Designing a minibinder against YedF

The target is the bacterial sulfurtransferase-like selenium metabolism protein YedF.

Target sequence: MTFLYLNSDRIGQGDAELGRTLLLLFLQKLVASEVRVDFVACLNGAALLTTEDGPALDSLRALEARGATVTTCGTCLDRLQRRDALRLGAVGGMQQTVELFAAAERIIAPC

Starting binder, 75 residues: QSHHYSHRQQRKDRREARRLVRETLKMAERQGKPEAAYAKIEEFGRKAAETRSGRRLRRLVAVIKILYEQFKAQQ

The two are predicted to dock like this:
Amino acid sequence: MTFLYLNSDRIGQGDAELGRTLLLLFLQKLVASEVRVDFVACLNGAALLTTEDGPALDSLRALEARGATVTTCGTCLDRLQRRDALRLGAVGGMQQTVELFAAAERIIAPC
Amino acid sequence: QSHHYSHRQQRKDRREARRLVRETLKMAERQGKPEAAYAKIEEFGRKAAETRSGRRLRRLVAVIKILYEQFKAQQ
């Protein structure tokens, strides 16, 4: 089982616009690859990725179409006032996220 | 660790895994999940049934439970 853990809408703490561009590129290259993804959890700033139209959402839709289960942190959605904006997957939680970390054979964490 | 995990307990876990796979597939059908999701659920179930590693069996059961709970929460 391969777990894609996303905790931000950007890679790193440097230039924010560059960091967002790098995350988009990472997701596009991941989709273009044969890398298997079974679960995706979106936390914190990554809740933007499943609640706004754009290339990140397109990439995550492609992973879901290939069989990934995509979740977004419910506490994060509530804090950001985006629960009704969720466009992909289900609401997940921190207990499920911990269980995914424990059960994964491979963890992909670009951020 | 694995030396506290008897063959009897492993057989119980395999039966539970089969039950959870069946229920998860029913939920996936009702929720209109893509065929690739069905294939992954079935693959995890098959691997749980076939593995001779108690550690791998425990991990696969955990994965199947996570799938089950995720699909159940979407109802």

All the structures and binding outcomes here are computed predictions, and none has been measured.

The first mutant swaps binder methionine 27 to leucine in helix 1, where the methionine has no lasting contact with the target. In short, predicted binding stays about level. The leucine doesn't engage the target either, which probably explains it, and the starting design remains the baseline.

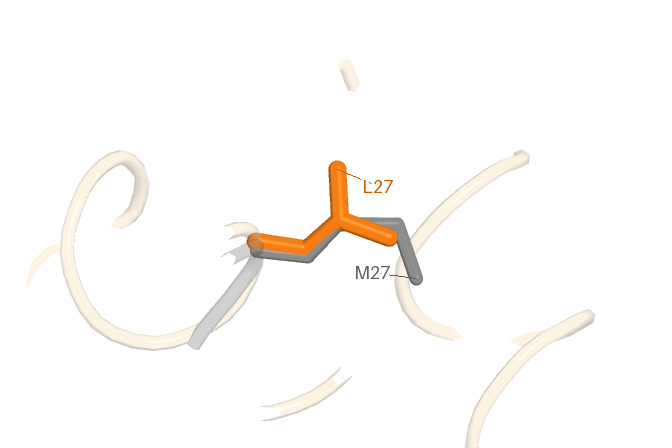
Methionine 27 to leucine, with the old side chain gray and the new one orange; target residues, blue in close-ups, are too distant to appear here. The close-ups each come from a single predicted structure, whose polar contacts are dashed; the text counts only contacts that most of the models share.

Next is lysine 40 to arginine, in helix 2. The lysine sits near the target's like-charged Arg36, forms a salt bridge with its Asp38, rests against its Gly67 and hydrogen bonds to its Val37 backbone. With this swap, affinity is predicted to increase greatly. Arginine keeps those interactions, packs against target Arg36 and adds a hydrogen bond to the backbone of target Arg66, while binder Gln70 picks up target Phe39. The likely reason is that its longer side chain and broad guanidinium group span more backbone than lysine can. This becomes the baseline.

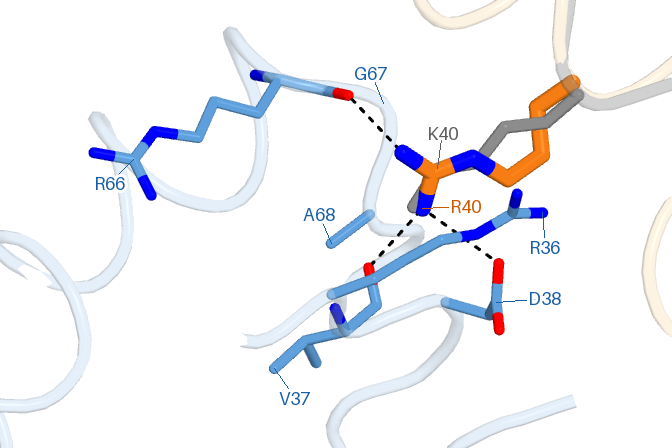
Lysine 40 to arginine, with target Arg36, Val37, Asp38, Arg66 and Gly67.

Now combine threonine 24 to isoleucine in helix 1 with arginine 40 to isoleucine and glutamate 42 to arginine in helix 2. Only Arg40, with its salt bridge and backbone bonds, has steady target contacts. Were the binder to take these on, the predicted result would be a large loss of binding. No reliable bound arrangement emerges. I suspect position 40, since isoleucine's side chain cannot make polar bonds, but the swaps aren't separated. The baseline stays.

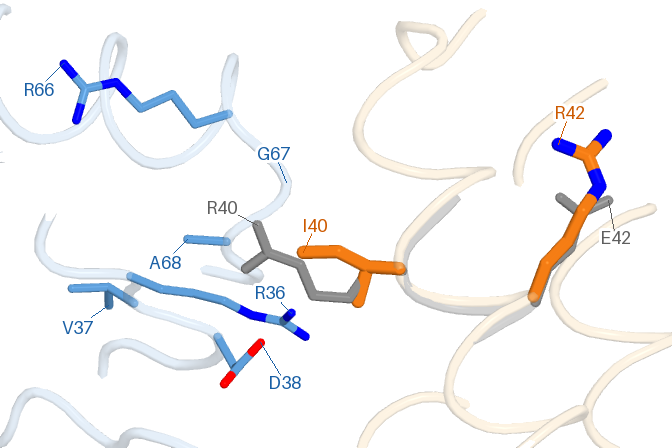
Arginine 40 to isoleucine and glutamate 42 to arginine, overlaid on the earlier design's pose near target Arg36, Asp38 and Arg66.

Binder Glu43, in helix 2, forms a salt bridge with target Arg36. Here's my read on glutamate 43 to glutamine: a large predicted loss in affinity. Glutamine has no steady hold on the target, and binder Gln70 slips off target Phe39. The two side chains are similar in size, so the charge is probably what matters, especially with the binder's positive Arg40 close to that same target arginine. Glutamate stays.

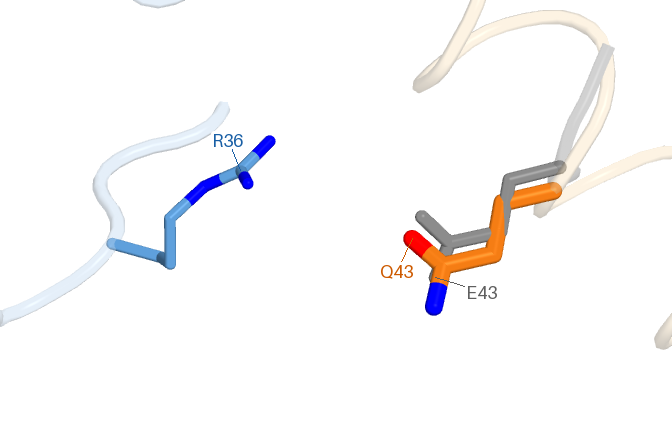
Glutamate 43 to glutamine, beside target Arg36.

Another mutant pairs alanine 37 to valine in helix 2 with alanine 62 to lysine in helix 3. The alanines only graze target Gly67 and Ala103, respectively. The direction for predicted binding is upward. The valine packs against target Gly67 and binder Pro34 meets target Glu64, while binder Arg40 loses its packing against target Asp38 but keeps the salt bridge. The lysine finds no steady partner, so valine's extra bulk is the likelier explanation, though it isn't tested alone. Both swaps join the baseline.

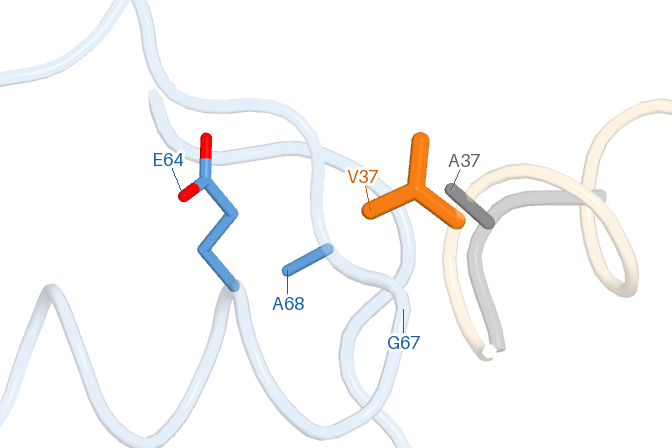
Alanine 37 to valine, with target Glu64, Gly67 and Ala68.

Take arginine 40 to threonine, phenylalanine 44 to arginine and glutamate 69 to arginine. Binder Arg40 holds its polar network, Phe44 lies a turn along against target Met1 and Asp38, and Glu69 in helix 3 just brushes target Gln96. With these swaps, affinity is expected to decrease sharply. There is no dependable pose to inspect, but shortening position 40 while trading an aromatic ring for a charge plausibly undermines helix 2's grip. None is kept.

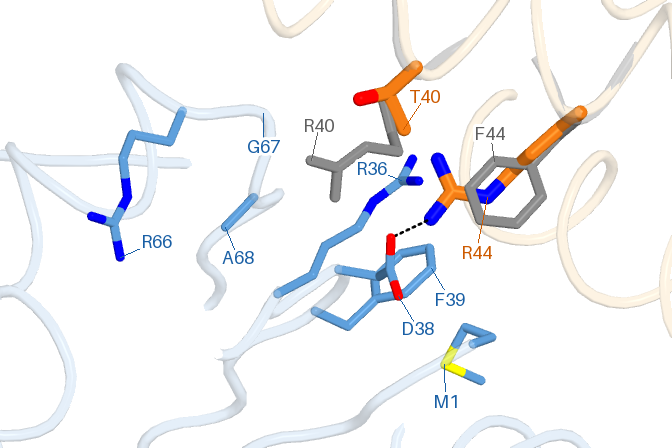
Arginine 40 to threonine and phenylalanine 44 to arginine, with target Met1, Arg36, Asp38, Phe39 and Arg66.

Then come lysine 12 to glutamine, valine 37 to alanine and phenylalanine 44 to leucine. Binder Lys12, in helix 1, has no regular target partner, the valine touches target Gly67, and the ring covers target Met1 and Asp38. Were the binder to adopt all three, modelled binding would be much weaker. Glutamine and leucine make no steady contact, and alanine hardly reaches the target. Binder Leu67 gains target Thr69, but binder Pro34 and Ile66 lose target Glu64 and Phe39, respectively. The smaller side chains at 37 and 44 probably leave the interface underfilled, and the baseline stands.

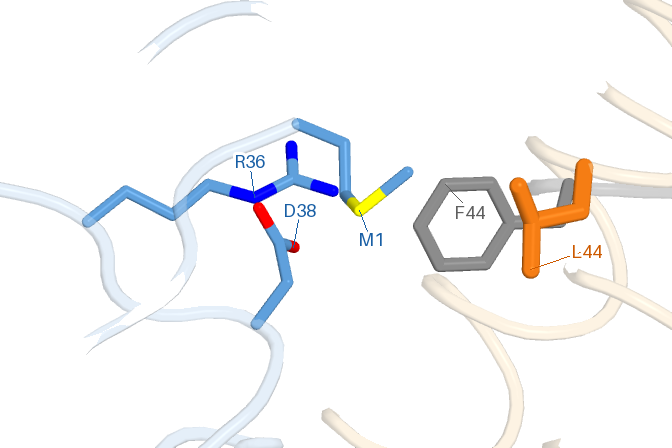
Phenylalanine 44 to leucine, with target Met1, Arg36 and Asp38.

Consider glutamate 35 to alanine with valine 63 to isoleucine. The glutamate, in helix 2, doesn't engage the target, while the valine, in helix 3, sits against target Met1 and Phe39. My read of the prediction: probably no real difference. Alanine is equally uninvolved, and isoleucine touches the same hydrophobic residues, so the patch seems to accept either branched side chain. Neither swap is taken up here.

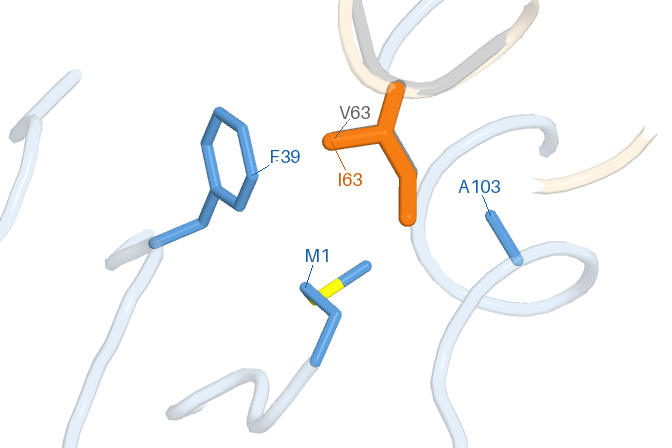
Valine 63 to isoleucine, with target Met1, Phe39 and Ala103.

Early in helix 2, alanine 36 to glycine and valine 37 to glutamine replace residues that lean on target Arg66 and Gly67, respectively. In summary, predicted binding moves downward. Glutamine packs against target Glu64 and Gly67 and hydrogen bonds to target Thr69 and the Ala68 backbone, but glycine only skims the surface. Binder Lys33 also loses a salt bridge to target Glu64, and binder Gln74 leaves target Gly89. Those losses, or glycine's tendency to loosen a helix, may outweigh the new bonds. Both swaps are dropped.

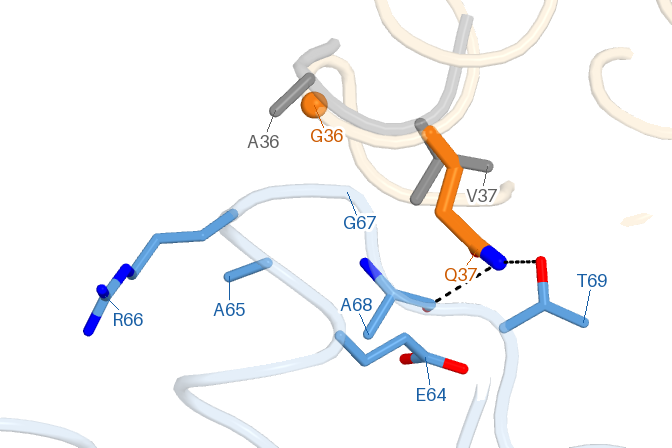
Valine 37 to glutamine and alanine 36 to glycine, with target Glu64 through Thr69.

Alanine 36 to glycine also appears with glutamine 70 to arginine. The alanine touches target Arg66, and the glutamine, in helix 3, lies against target Phe39, Thr69, Thr71 and Gln96. With this pair, computed affinity falls steeply. Arginine hydrogen bonds to target Gln96 and keeps the other partners except Phe39. Glycine again makes only glancing contact, and binder Gln74 again loses target Gly89. Arginine may fit this spot poorly, but its cost can't be separated from glycine's. The baseline is unchanged.

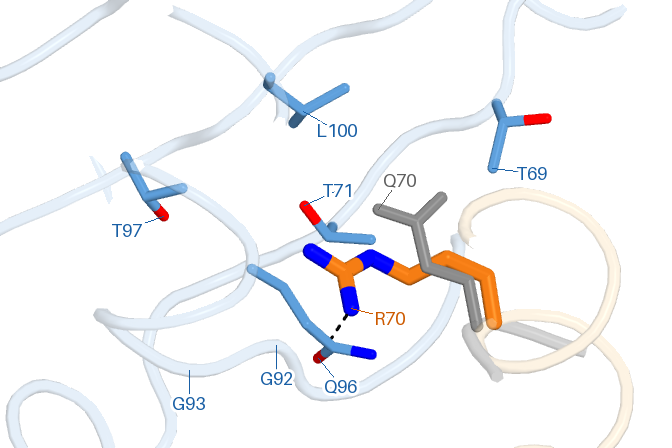
Glutamine 70 to arginine, with target Thr69, Thr71, Gln96 and Leu100.

The next mutant carries arginine 40 to proline, arginine 59 to proline and glutamate 69 to aspartate. Binder Arg40 bonds to target Asp38 and the nearby backbone; in helix 3, Arg59 rests on target Ala103 and Glu69 grazes target Gln96. Were these adopted, the expected result would be a severe loss of binding. The complex can't be placed with confidence. Proline lacks the backbone hydrogen a helix needs, so both contact helices may be distorted, on top of losing the arginine contacts. Nothing carries forward.

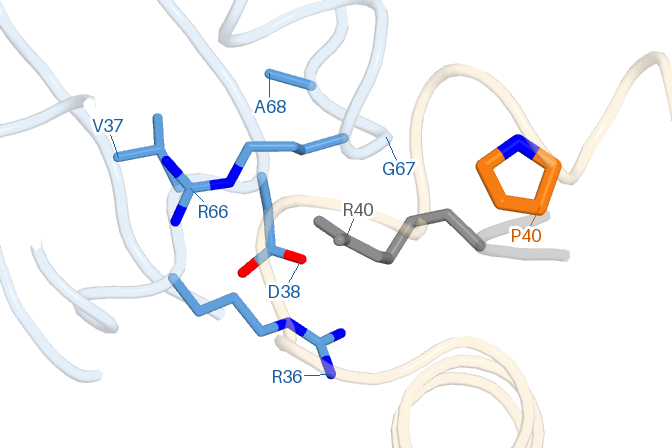
Arginine 40 to proline, overlaid on the earlier design's pose near target Arg36, Val37, Asp38 and Arg66.

Now try arginine 40 to asparagine, phenylalanine 44 to asparagine and isoleucine 66 to tyrosine. The first two residues both meet target Asp38, and the isoleucine, in helix 3, nestles against target Phe39, Glu99 and Leu100. My read: a large predicted loss in affinity. No trustworthy pose results, so contacts can't assign the blame, though reach, aromatic packing and hydrophobic fit could all suffer. The baseline holds.

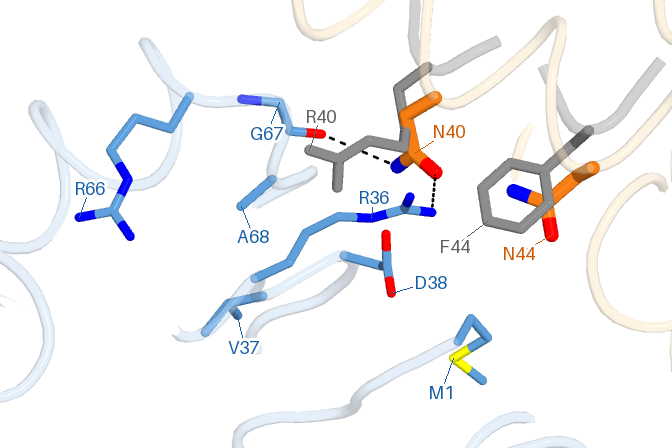
Arginine 40 and phenylalanine 44 each to asparagine, with target Met1, Arg36, Asp38 and Arg66.

Another combination is glutamine 31 to leucine in helix 1, glutamate 42 to arginine and valine 63 to isoleucine. Only the valine has steady partners, target Met1 and Phe39. The short version is that predicted binding goes up. Isoleucine keeps those partners, and the other two stay off the target. Binder Gln70 trades packing against target Thr69 for a hydrogen bond to it, and binder Phe71 now touches that threonine. Helix 3 may be seated better, but the isoleucine made no clear difference in its earlier pairing, so no single swap earns the credit. All three enter the baseline.

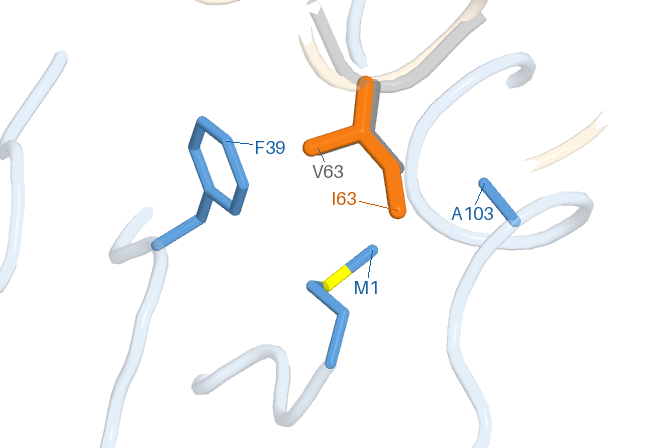
Valine 63 to isoleucine, next to target Met1, Phe39 and Ala103.

Arginine 40 to lysine, alone, revisits the residue that pairs with target Asp38 and bonds to the backbone of target Val37 and Arg66. In the event of this swap, affinity is predicted to decrease. Lysine keeps the salt bridge but loses the backbone bonds and the contact with target Gly67, suggesting that positive charge does only part of the job. Arginine stays.

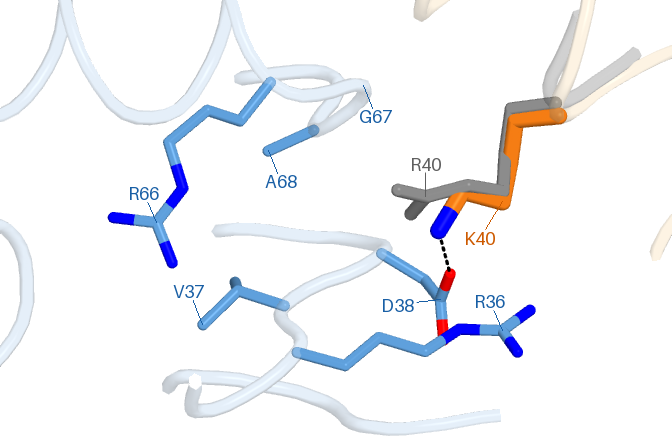
Arginine 40 to lysine, with target Val37, Asp38, Arg66 and Gly67.

Arginine 40 to tryptophan alters the same network, here alongside leucine 67 to methionine, where helix 3 touches target Phe39. Were the binder to take both, predicted binding would drop a long way. Methionine keeps leucine's contact, while tryptophan lies against target Asp38, Phe39 and Gly67 with no salt bridge or hydrogen bonds. Helix 3 gains some packing, but binder Pro34 and Val37 leave target Glu64, and binder Phe44 leaves target Asp38. Bulk seems a poor substitute for polar bonding, and neither swap is kept.

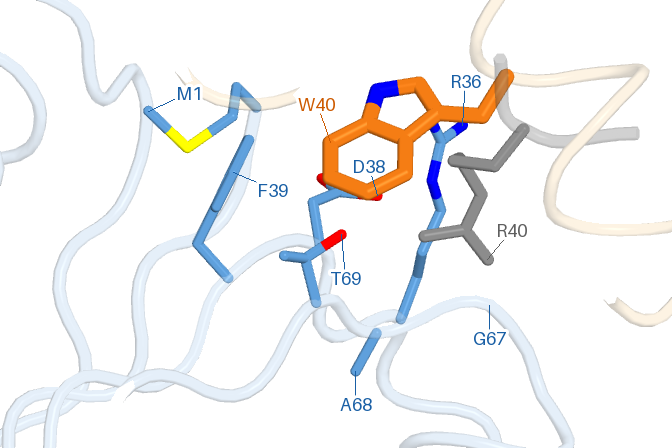
Arginine 40 to tryptophan, with target Arg36, Asp38, Phe39 and Gly67.

Arginine 40 to aspartate reverses the charge that sits beside target Arg36 and Asp38. Here's my read: a heavy loss in modelled affinity. Aspartate forms a salt bridge with target Arg36, but faces the like-charged Asp38 and makes no backbone bonds. Binder Glu43 loses its own bridge to that arginine, so the swap seems to displace an existing pairing while adding repulsion. The baseline remains.

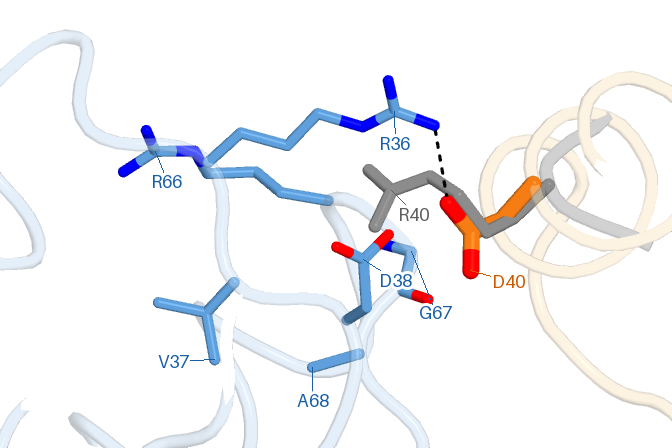
Arginine 40 to aspartate, with target Arg36, Val37, Asp38 and Arg66.

Valine 37 to alanine, arginine 40 to lysine and isoleucine 63 to valine restore three starting residues. In the baseline, the valine touches target Glu64 and Gly67, the arginine holds its usual network, and the isoleucine meets target Met1 and Phe39. The predicted direction for binding is downward. Position 63 keeps its partners, but alanine scarcely reaches the target. Lysine retains the salt bridge and bonds to the backbone of target Val37 and Gly67, missing Arg66. Binder Arg59 also loses a salt bridge to target Glu105. The cost may well be shared, and the mutant is set aside.

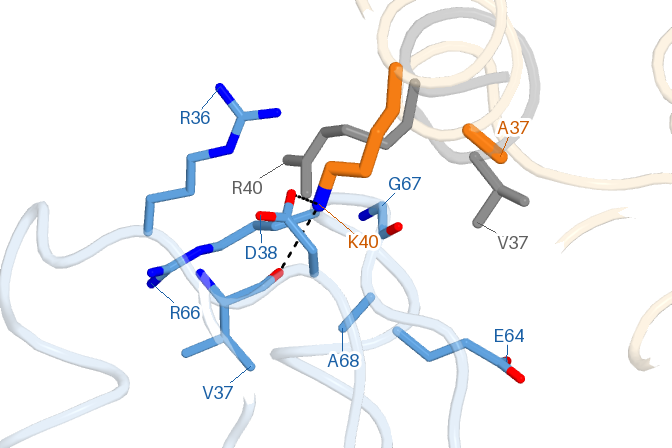
Arginine 40 to lysine and valine 37 to alanine, with target Asp38, Glu64, Arg66 and Gly67.

Isoleucine 63 to methionine changes only the residue against target Met1 and Phe39. With this swap, affinity is expected to decrease greatly. The new side chain keeps target Met1 but misses Phe39. Binder Leu67 gains target Thr69, yet binder Val37, Arg59 and Gln70 lose links to target Glu64, Glu105 and Thr69, respectively. A compact, branched side chain probably seats helix 3 better than a long, flexible one. Isoleucine stays.

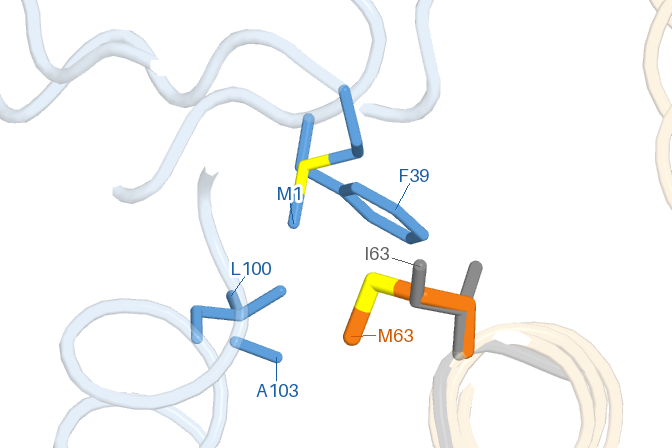
Isoleucine 63 to methionine, with target Met1, Phe39, Leu100 and Ala103.

Arginine 40 to lysine with arginine 59 to lysine preserves both charges. The first arginine pairs with target Asp38 and bonds to the backbone; the second touches target Ala103 and pairs with target Glu105. Were both swapped, the predicted result would be a loss of binding. Neither lysine forms a salt bridge, although Lys40 bonds to the backbone of target Asp38 and Gly67, and Lys59 still touches target Ala103. Lysine at 40 is already unfavorable alone, so position 59's share is unclear. Neither is kept.

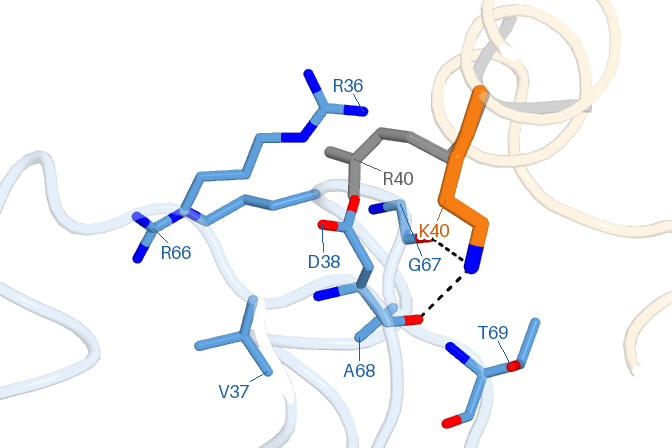
Arginine 40 to lysine, with target Arg36, Asp38, Arg66, Gly67 and Thr69.

The best design overall carries glutamine 31 to leucine, alanine 37 to valine, lysine 40 to arginine, glutamate 42 to arginine, alanine 62 to lysine and valine 63 to isoleucine. It is predicted to bind far better than the start, with a confidently modelled interface.

Final sequence: QSHHYSHRQQRKDRREARRLVRETLKMAERLGKPEAVYARIREFGRKAAETRSGRRLRRLVKIIKILYEQFKAQQ

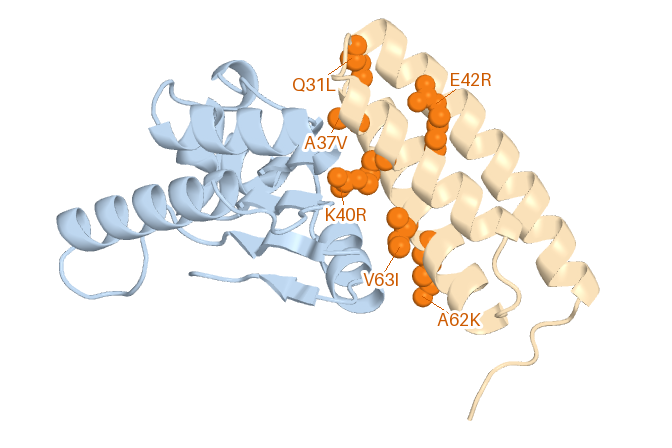
The whole final complex, with the target pale blue, the binder pale orange and the side chains that differ from the start as orange spheres.

On binder helix 2, the predictions favor arginine at 40, the only residue tried there that is seen to bond to the target's Arg66 backbone as well as pairing with its Asp38. They also favor glutamate at 43 to answer target Arg36. Single swaps support both. Combined swaps suggest, less firmly, keeping alanine at 36 and valine at 37 against the target's Glu64 to Gly67 stretch, and phenylalanine at 44 over its Met1 and Asp38.

On helix 3, the predictions favor a branched hydrophobic residue at 63, isoleucine or valine, joining binder Ile66 and Leu67 around target Phe39. The best design also keeps Gln70 for hydrogen bonds to target Thr69 and Gln96, and Arg59 opposite target Glu105, though neither is tested alone. The things to avoid are replacing the arginine at 40, neutralizing 43, putting methionine at 63 and, probably, introducing glycine or proline into the contact helices.